# Nanobody design review: catenin alpha 3

Target, catenin alpha 3 from Neognathae: QTFTVEKLLEPLIIQVTTLVNCPQNPSSKKKGRSKRARVLLASVEEATWNLLDKGEKIAKEAIVFKEELHAALADVQKESQALKVSAEAFTSDPCYLPKRQAVVQAARSLLTAVTRLLVLADMVDVAYLLEHLTVVSRI

Starting nanobody, numbered sequentially along the chain: QVQLVESGGGLVQPGGSLRLSCAASRSISGALLLGWYRQAPGKERESVASHYGGRYIYYADSVKGRFTISRDNAKNTVYLQMNSLKPEDTAVYYCTTIDFEDLERSWGQGTQVTVSS

Modelled complex:
């Protein structure tokens, strides 16, 4: 569980980072940059959905930190939507600096929310391991 | 913007060890990602080991249990300890960072690791 959730973080970081730096790719025409940005946004949305799906399953079965997990999931969903809104405005002109700055801030907020979710998921896994070791040692 | 300088590569026999170092030109304590990638001839560059947000560590399945990433924030240096090296570990190893403030990625120039009899 923990190592699977951590594997989802790297692709998300790379995809989000690639999205926000799309205007720094010197070879693309404006139309090509917009198409690439839309593809990258779709990839970020898919990676975020995978994290949310996994997090929901963990929260459903969690004995401890259940309310905190649901709050973290809600924050990830909120920030994912904010990033989508900012990124869609950005894809019309990826070189427009104020829209890029908005996307960068939304991306940082999403990554912060995801990190909190992963910390909570890791804490749930540790609690499960400690409980299982205690039961086994008494048998 | 961040200058990254790798060292410690070289030729080593199978089963041997190497320690790679990556010196950064500015503080690494707040980095979103600090990591090592590698690229073998004719292959795509792949993630080997990474520190995310100062808390999470990732290892590729092919190196798990053999490689250890670590960091010394006071020296602005990231390390990769590579043990039980195999010929398939032969590649150019790159240090990389992503800064949290601007989400900019920086790469080092790479250091060659060759594992052969």

Every structure here is a model, and every gain, loss or tie is a computed estimate rather than a measurement.

## Step 1: Y58N

Y58N, in CDR2, ranked far better than the starting design and became the incumbent. Tyrosine had rested against the target's helical E10, whereas asparagine hydrogen-bonded to it. Binder S50 also bonded to E10, while S47 and Y52 stopped doing so. Binder Y56 traded a bond to the backbone of target L118 for contact with L9, and binder L103 reached target V104. A small amide probably suited the carboxylate better than a bulky ring.

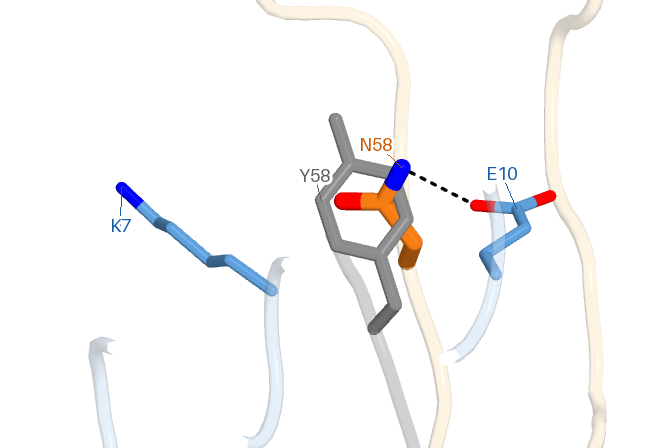
Y58N near target K7 and E10, with the old side chain gray, the new one orange and target residues blue. Each close-up shows one of several predicted models, with close polar atoms joined by dashes; some don't hold up in repeat predictions, and the text doesn't count them.

## Step 2: G53Y/I98S

With G53Y in CDR2 and I98S in CDR3, the design was predicted to bind far more weakly than the incumbent. G53 had skimmed target L9 and I13, and I98 had lain against target T17. The variant could not be placed reliably. Crowding by tyrosine or lost packing with serine could each be responsible.

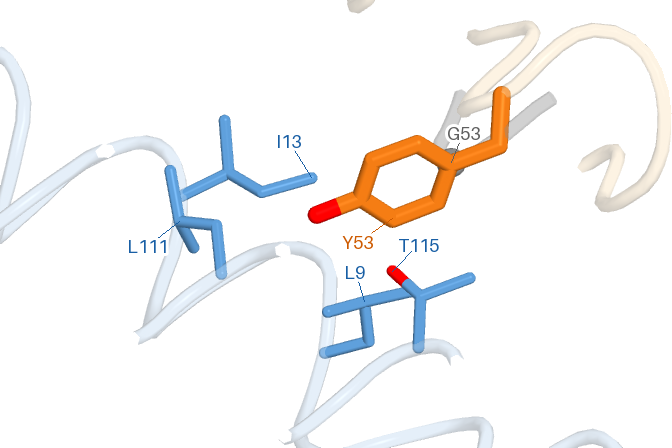
G53Y laid onto the earlier design's pose, near target L9, I13, L111 and T115.

## Step 3: R55L

The CDR2 replacement R55L was far inferior by the score. Arginine had only grazed target V119, and leucine made similarly faint contact with T115 and V119. Binder Y56 gained contact with target D122, while binder K64 came close to target K7. Repulsion between those lysines may have contributed, but the contacts hardly explained so large a drop.

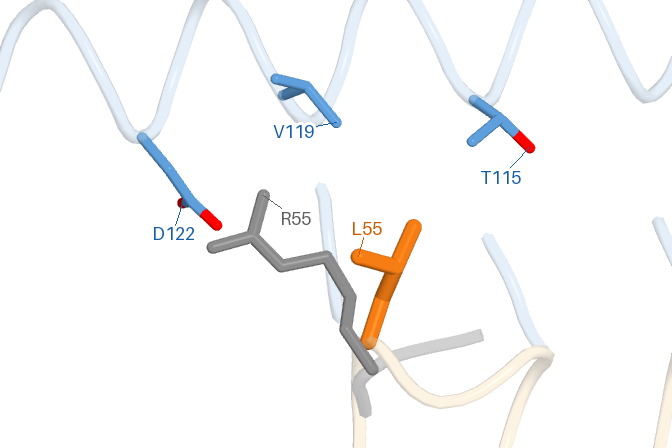
R55L with target T115, V119 and D122.

## Step 4: R105L

R105L, in CDR3, was expected to hurt binding. A glancing contact with target I14 gave way to glancing contacts with T17 and N21, so leucine apparently found little to bury itself against. Binder E101 gained a salt bridge to target R108, yet the incumbent stayed ahead.

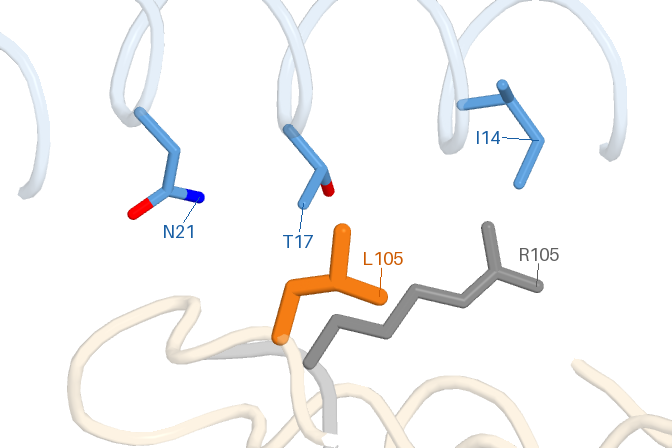
R105L with target I14, T17 and N21.

## Step 5: Y52F

Y52F, in CDR2, was predicted to improve binding and was carried forward. Phenylalanine kept tyrosine's contacts with target L9, E10 and I13 and added E6, while binder N58 gained a hydrogen bond to the backbone of E6. The tyrosine hydroxyl had lost its bond to E10 in step 1, so removing it plausibly let the ring settle closer to the helix at little cost.

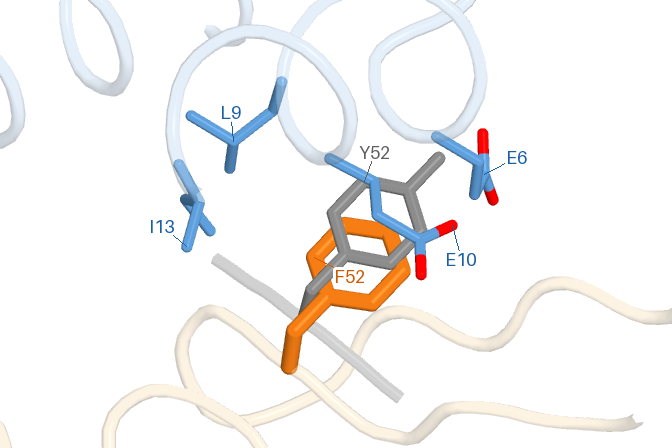
Y52F with target E6, L9, E10 and I13.

## Step 6: F100E

The CDR3 replacement F100E ranked far worse than the incumbent. Phenylalanine had lain against target R108 and hydrogen-bonded to it through its own backbone. Glutamate kept no stable contact with the target. Although an acid might seem a natural partner for arginine, this site appeared to need a flat ring against the arginine side chain.

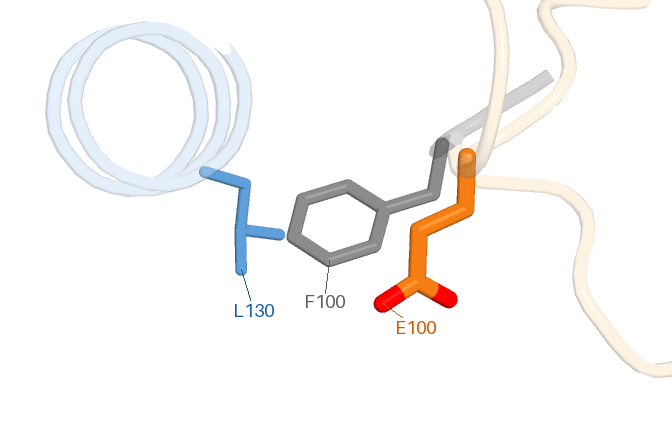
F100E with target L130, the old binder laid onto the new pose.

## Step 7: L103N

L103N, also in CDR3, was predicted to impair binding severely. Leucine had nestled among target V20, V104 and R108, with its backbone bonded to N21. With asparagine, the model found no dependable binding mode. A polar amide was probably a poor substitute between the valines and the aliphatic stem of the arginine.

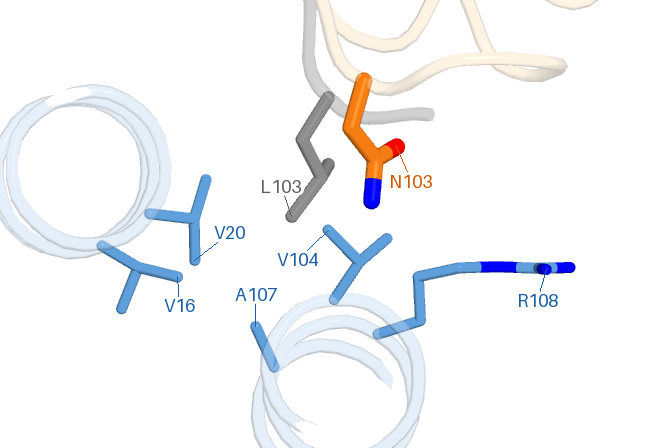
L103N laid onto the earlier design's pose, near target V16, V20, V104, A107 and R108.

## Step 8: N58F

N58F left the design far inferior by the score. The binder's asparagine had touched target E6 and hydrogen-bonded to both its backbone and E10. Phenylalanine cannot make those side-chain bonds, and the variant's position on the target became uncertain. As in step 1, a compact polar group seemed to fit here better than a ring.

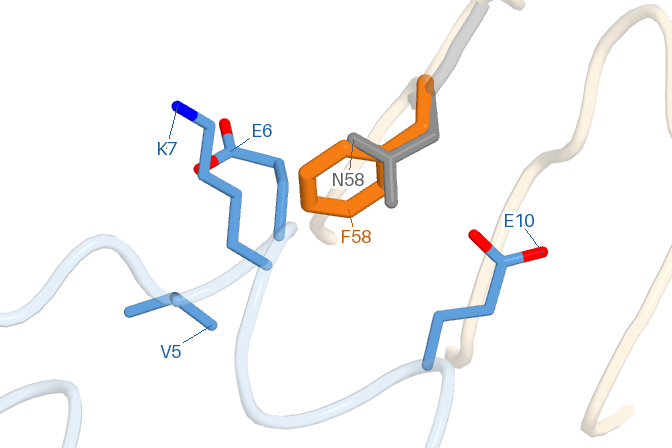
N58F laid onto the earlier design's pose, near target V5, E6, K7 and E10.

## Step 9: Y56I

Y56I, in CDR2, was expected to hurt binding badly. Tyrosine had covered target V5, E6 and L9, while the isoleucine variant gave no trustworthy complex. A shorter, branched side chain likely could not span that stretch of helix, despite being hydrophobic.

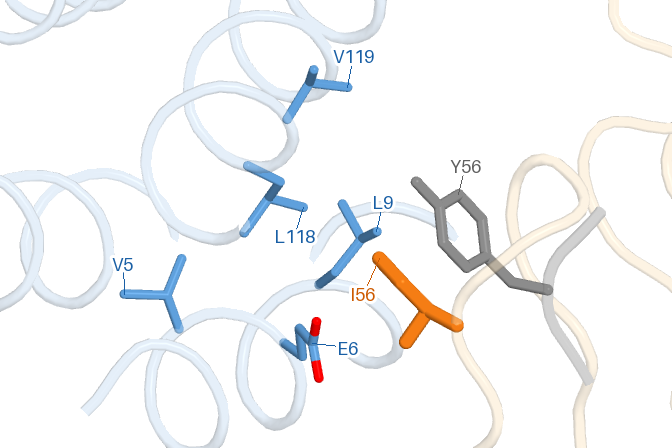
Y56I with target V5, E6, L9, L118 and V119.

## Step 10: E104Y

With E104Y in CDR3, the design was predicted to bind more tightly and became the incumbent. Glutamate had formed a salt bridge with target R100. Tyrosine instead lay against R100 and the loop residue Q24. A ring can cover arginine's flat, charged end, which may have been worth more than an ion pair competing with water.

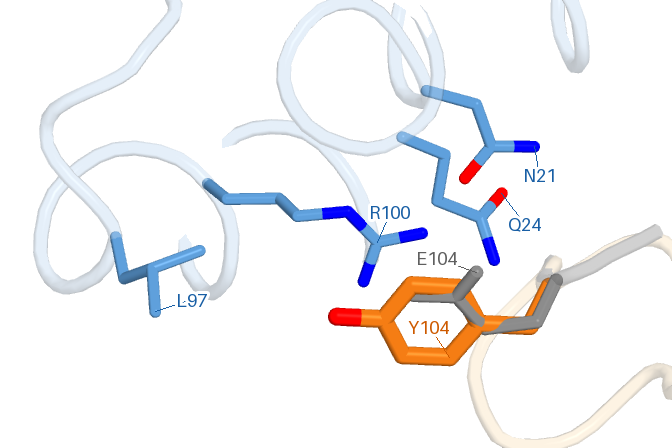
E104Y with target N21, Q24, L97 and R100.

## Step 11: L103K/Y104W

The CDR3 pair L103K/Y104W ranked far worse. L103 had occupied the site formed by target V20, V104 and R108, and Y104 had contacted target Q24 and R100. No reliable pose emerged for the variant. Lysine would bring a positive charge to a nonpolar site bordered by arginine, a plausible cause, but the effect of tryptophan could not be separated from it.

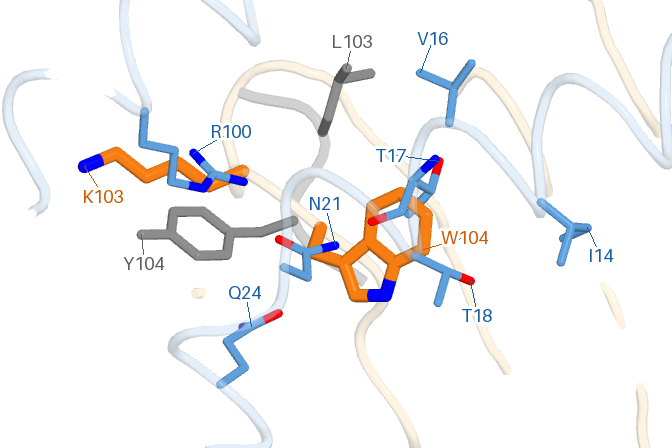
L103K/Y104W laid onto the earlier design's pose, near target I14, V16, T17, T18, N21, Q24 and R100.

## Step 12: F100W/R105W

The CDR3 pair F100W/R105W was superior by the score, and both replacements were kept. W100 preserved the packing and backbone bond with target R108 and extended to L111. Where R105 had only brushed the target, W105 lay across I14, T17 and T18 and bonded to N21 through its own backbone. Binder Y104 lost its contact with target Q24. Broader coverage by the indole rings probably explained the gain, though neither replacement was tried alone.

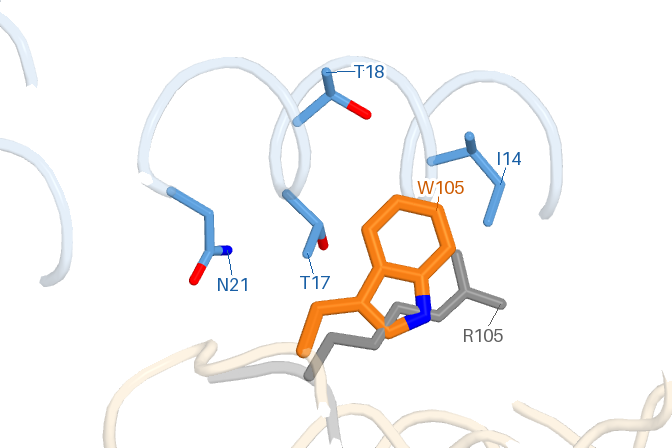
R105W with target I14, T17, T18 and N21.

## Step 13: I57V

I57V, in CDR2, ranked about level with the incumbent and was not adopted. Both side chains made only marginal contact with target E6, so removing a methyl group presumably cost the interface little.

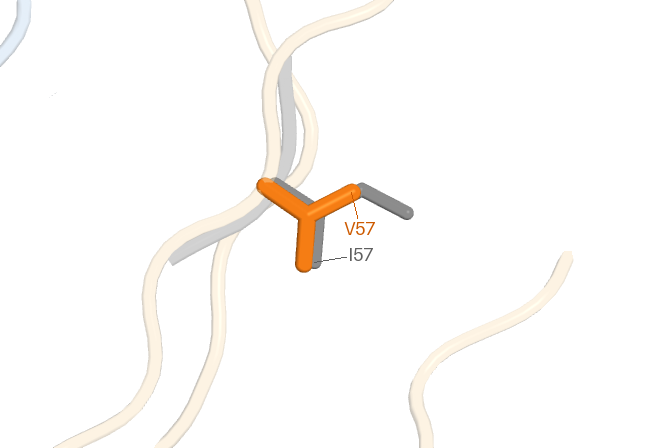
I57V, with no target residue close enough to be drawn.

## Step 14: I57N/L103K

Combining I57N in CDR2 with L103K in CDR3 was predicted to weaken binding greatly. I57 had scarcely met target E6, whereas L103 had been seated among target V20, V104 and R108. The variant had no well-defined placement. Lysine was the likelier cause, given steps 7 and 11, but it was never tested alone.

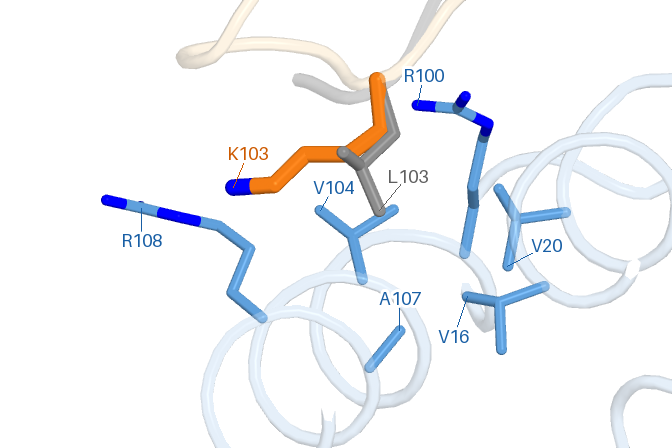
L103K laid onto the earlier design's pose, near target V16, V20, R100, V104, A107 and R108.

## Step 15: L32T

L32T, in CDR1, was expected to hurt binding. Threonine still contacted target I13, as leucine had, but offered it a smaller, more polar surface. Binder E101 gained a backbone bond to target R108, while W105 lost its backbone bond to target N21. Poorer packing and a shift in CDR3 may both have played a part.

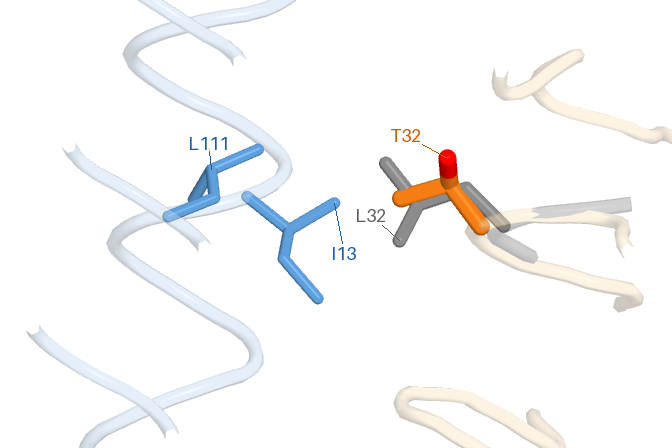
L32T with target I13 and L111.

## Step 16: W105F

W105F, in CDR3, ranked worse than the incumbent. Phenylalanine retained target I14 and T17 but lost T18 and the backbone bond to N21, although binder L103 gained contact with T17. Together with the leucine result in step 4, this suggested that the site rewarded the size and shape of tryptophan more than hydrophobicity as such.

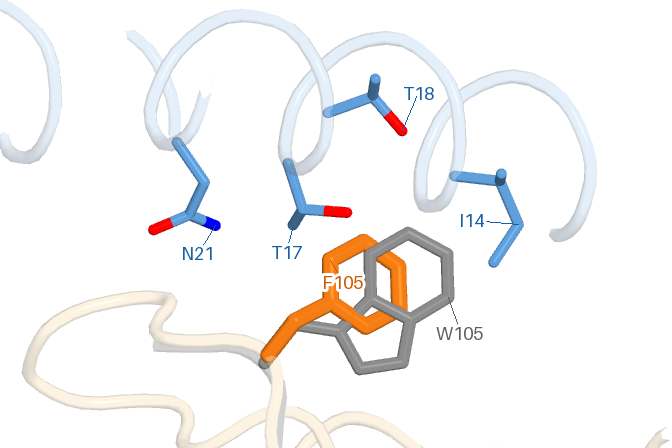
W105F with target I14, T17, T18 and N21.

## Step 17: N58F/W100F

N58F in CDR2 with W100F in CDR3 was predicted to impair binding sharply. F58 touched target E6 and E10 without asparagine's hydrogen bonds, and F100 held on to target R108 but lost L111. Binder S47 bonded to target E10, and Y56 exchanged contact with target E6 for a bond to D122. N58F had been very costly alone in step 8 and might account for much of the drop, leaving the share of W100F unknown.

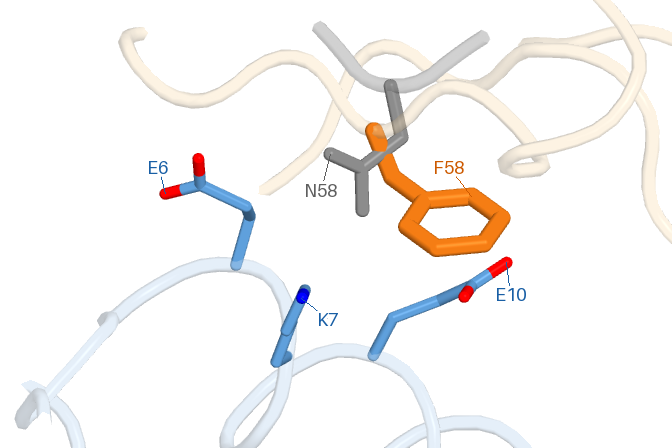
N58F with target E6, K7 and E10.

## Step 18: E101N

E101N, in CDR3, made no appreciable difference to predicted binding, so the incumbent stayed. Glutamate had lightly touched target V104, Q105 and R108, and asparagine did the same with V104 and R108. The negative charge appeared to contribute little, despite the nearby arginine.

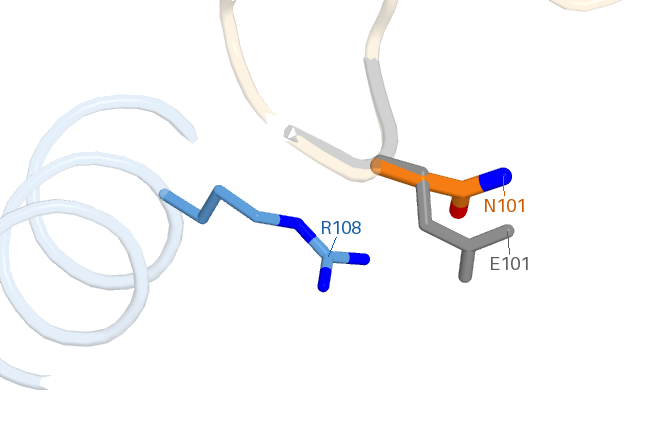
E101N with target R108.

## The resulting design

The best design carried Y52F/Y58N/F100W/E104Y/R105W. It ranked far better than the start, and its interface was modelled with confidence.

Final sequence: QVQLVESGGGLVQPGGSLRLSCAASRSISGALLLGWYRQAPGKERESVASHFGGRYINYADSVKGRFTISRDNAKNTVYLQMNSLKPEDTAVYYCTTIDWEDLYWSWGQGTQVTVSS

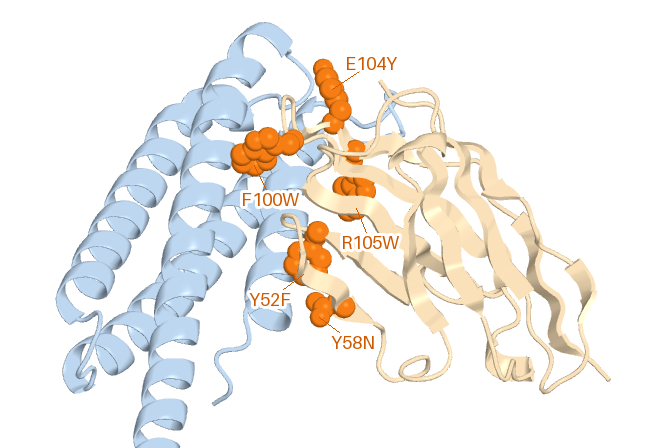
The whole final complex, with the target pale blue, the binder pale orange and side chains that differ from the start as orange spheres.

## What this target wants from a binder

Along the target helix from V5 to I13, the predictions favored aromatic cover alongside small hydrogen-bonding groups. Binder Y56 covered V5, E6 and L9, and F52 spanned E6, L9, E10 and I13. N58 and S50 bonded to target E10, with N58 also reaching the backbone of E6. Against target I13, leucine at binder position 32 did better than threonine.

In CDR3, the predictions favored leucine at 103, among target V20, V104 and R108, with large rings around it. W105 covered target I14, T17 and T18, Y104 met target R100, and W100 met target R108 and L111, although its advantage over phenylalanine was not isolated. Binder I98 added packing at target T17. Backbone bonds ran from W100 to target R108, D102 to target R100, and L103 and W105 to target N21.

The predictions argued against a ring at binder position 58, leucine at 55, isoleucine at 56, polar side chains at 103, and leucine or phenylalanine at 105. G53Y/I98S was disfavored as a pair, while the peripheral positions 57 and 101 tolerated conservative replacements. Above all, opposite charge was a poor guide to the target's arginines: at both binder positions 100 and 104, an aromatic side chain ranked better than glutamate.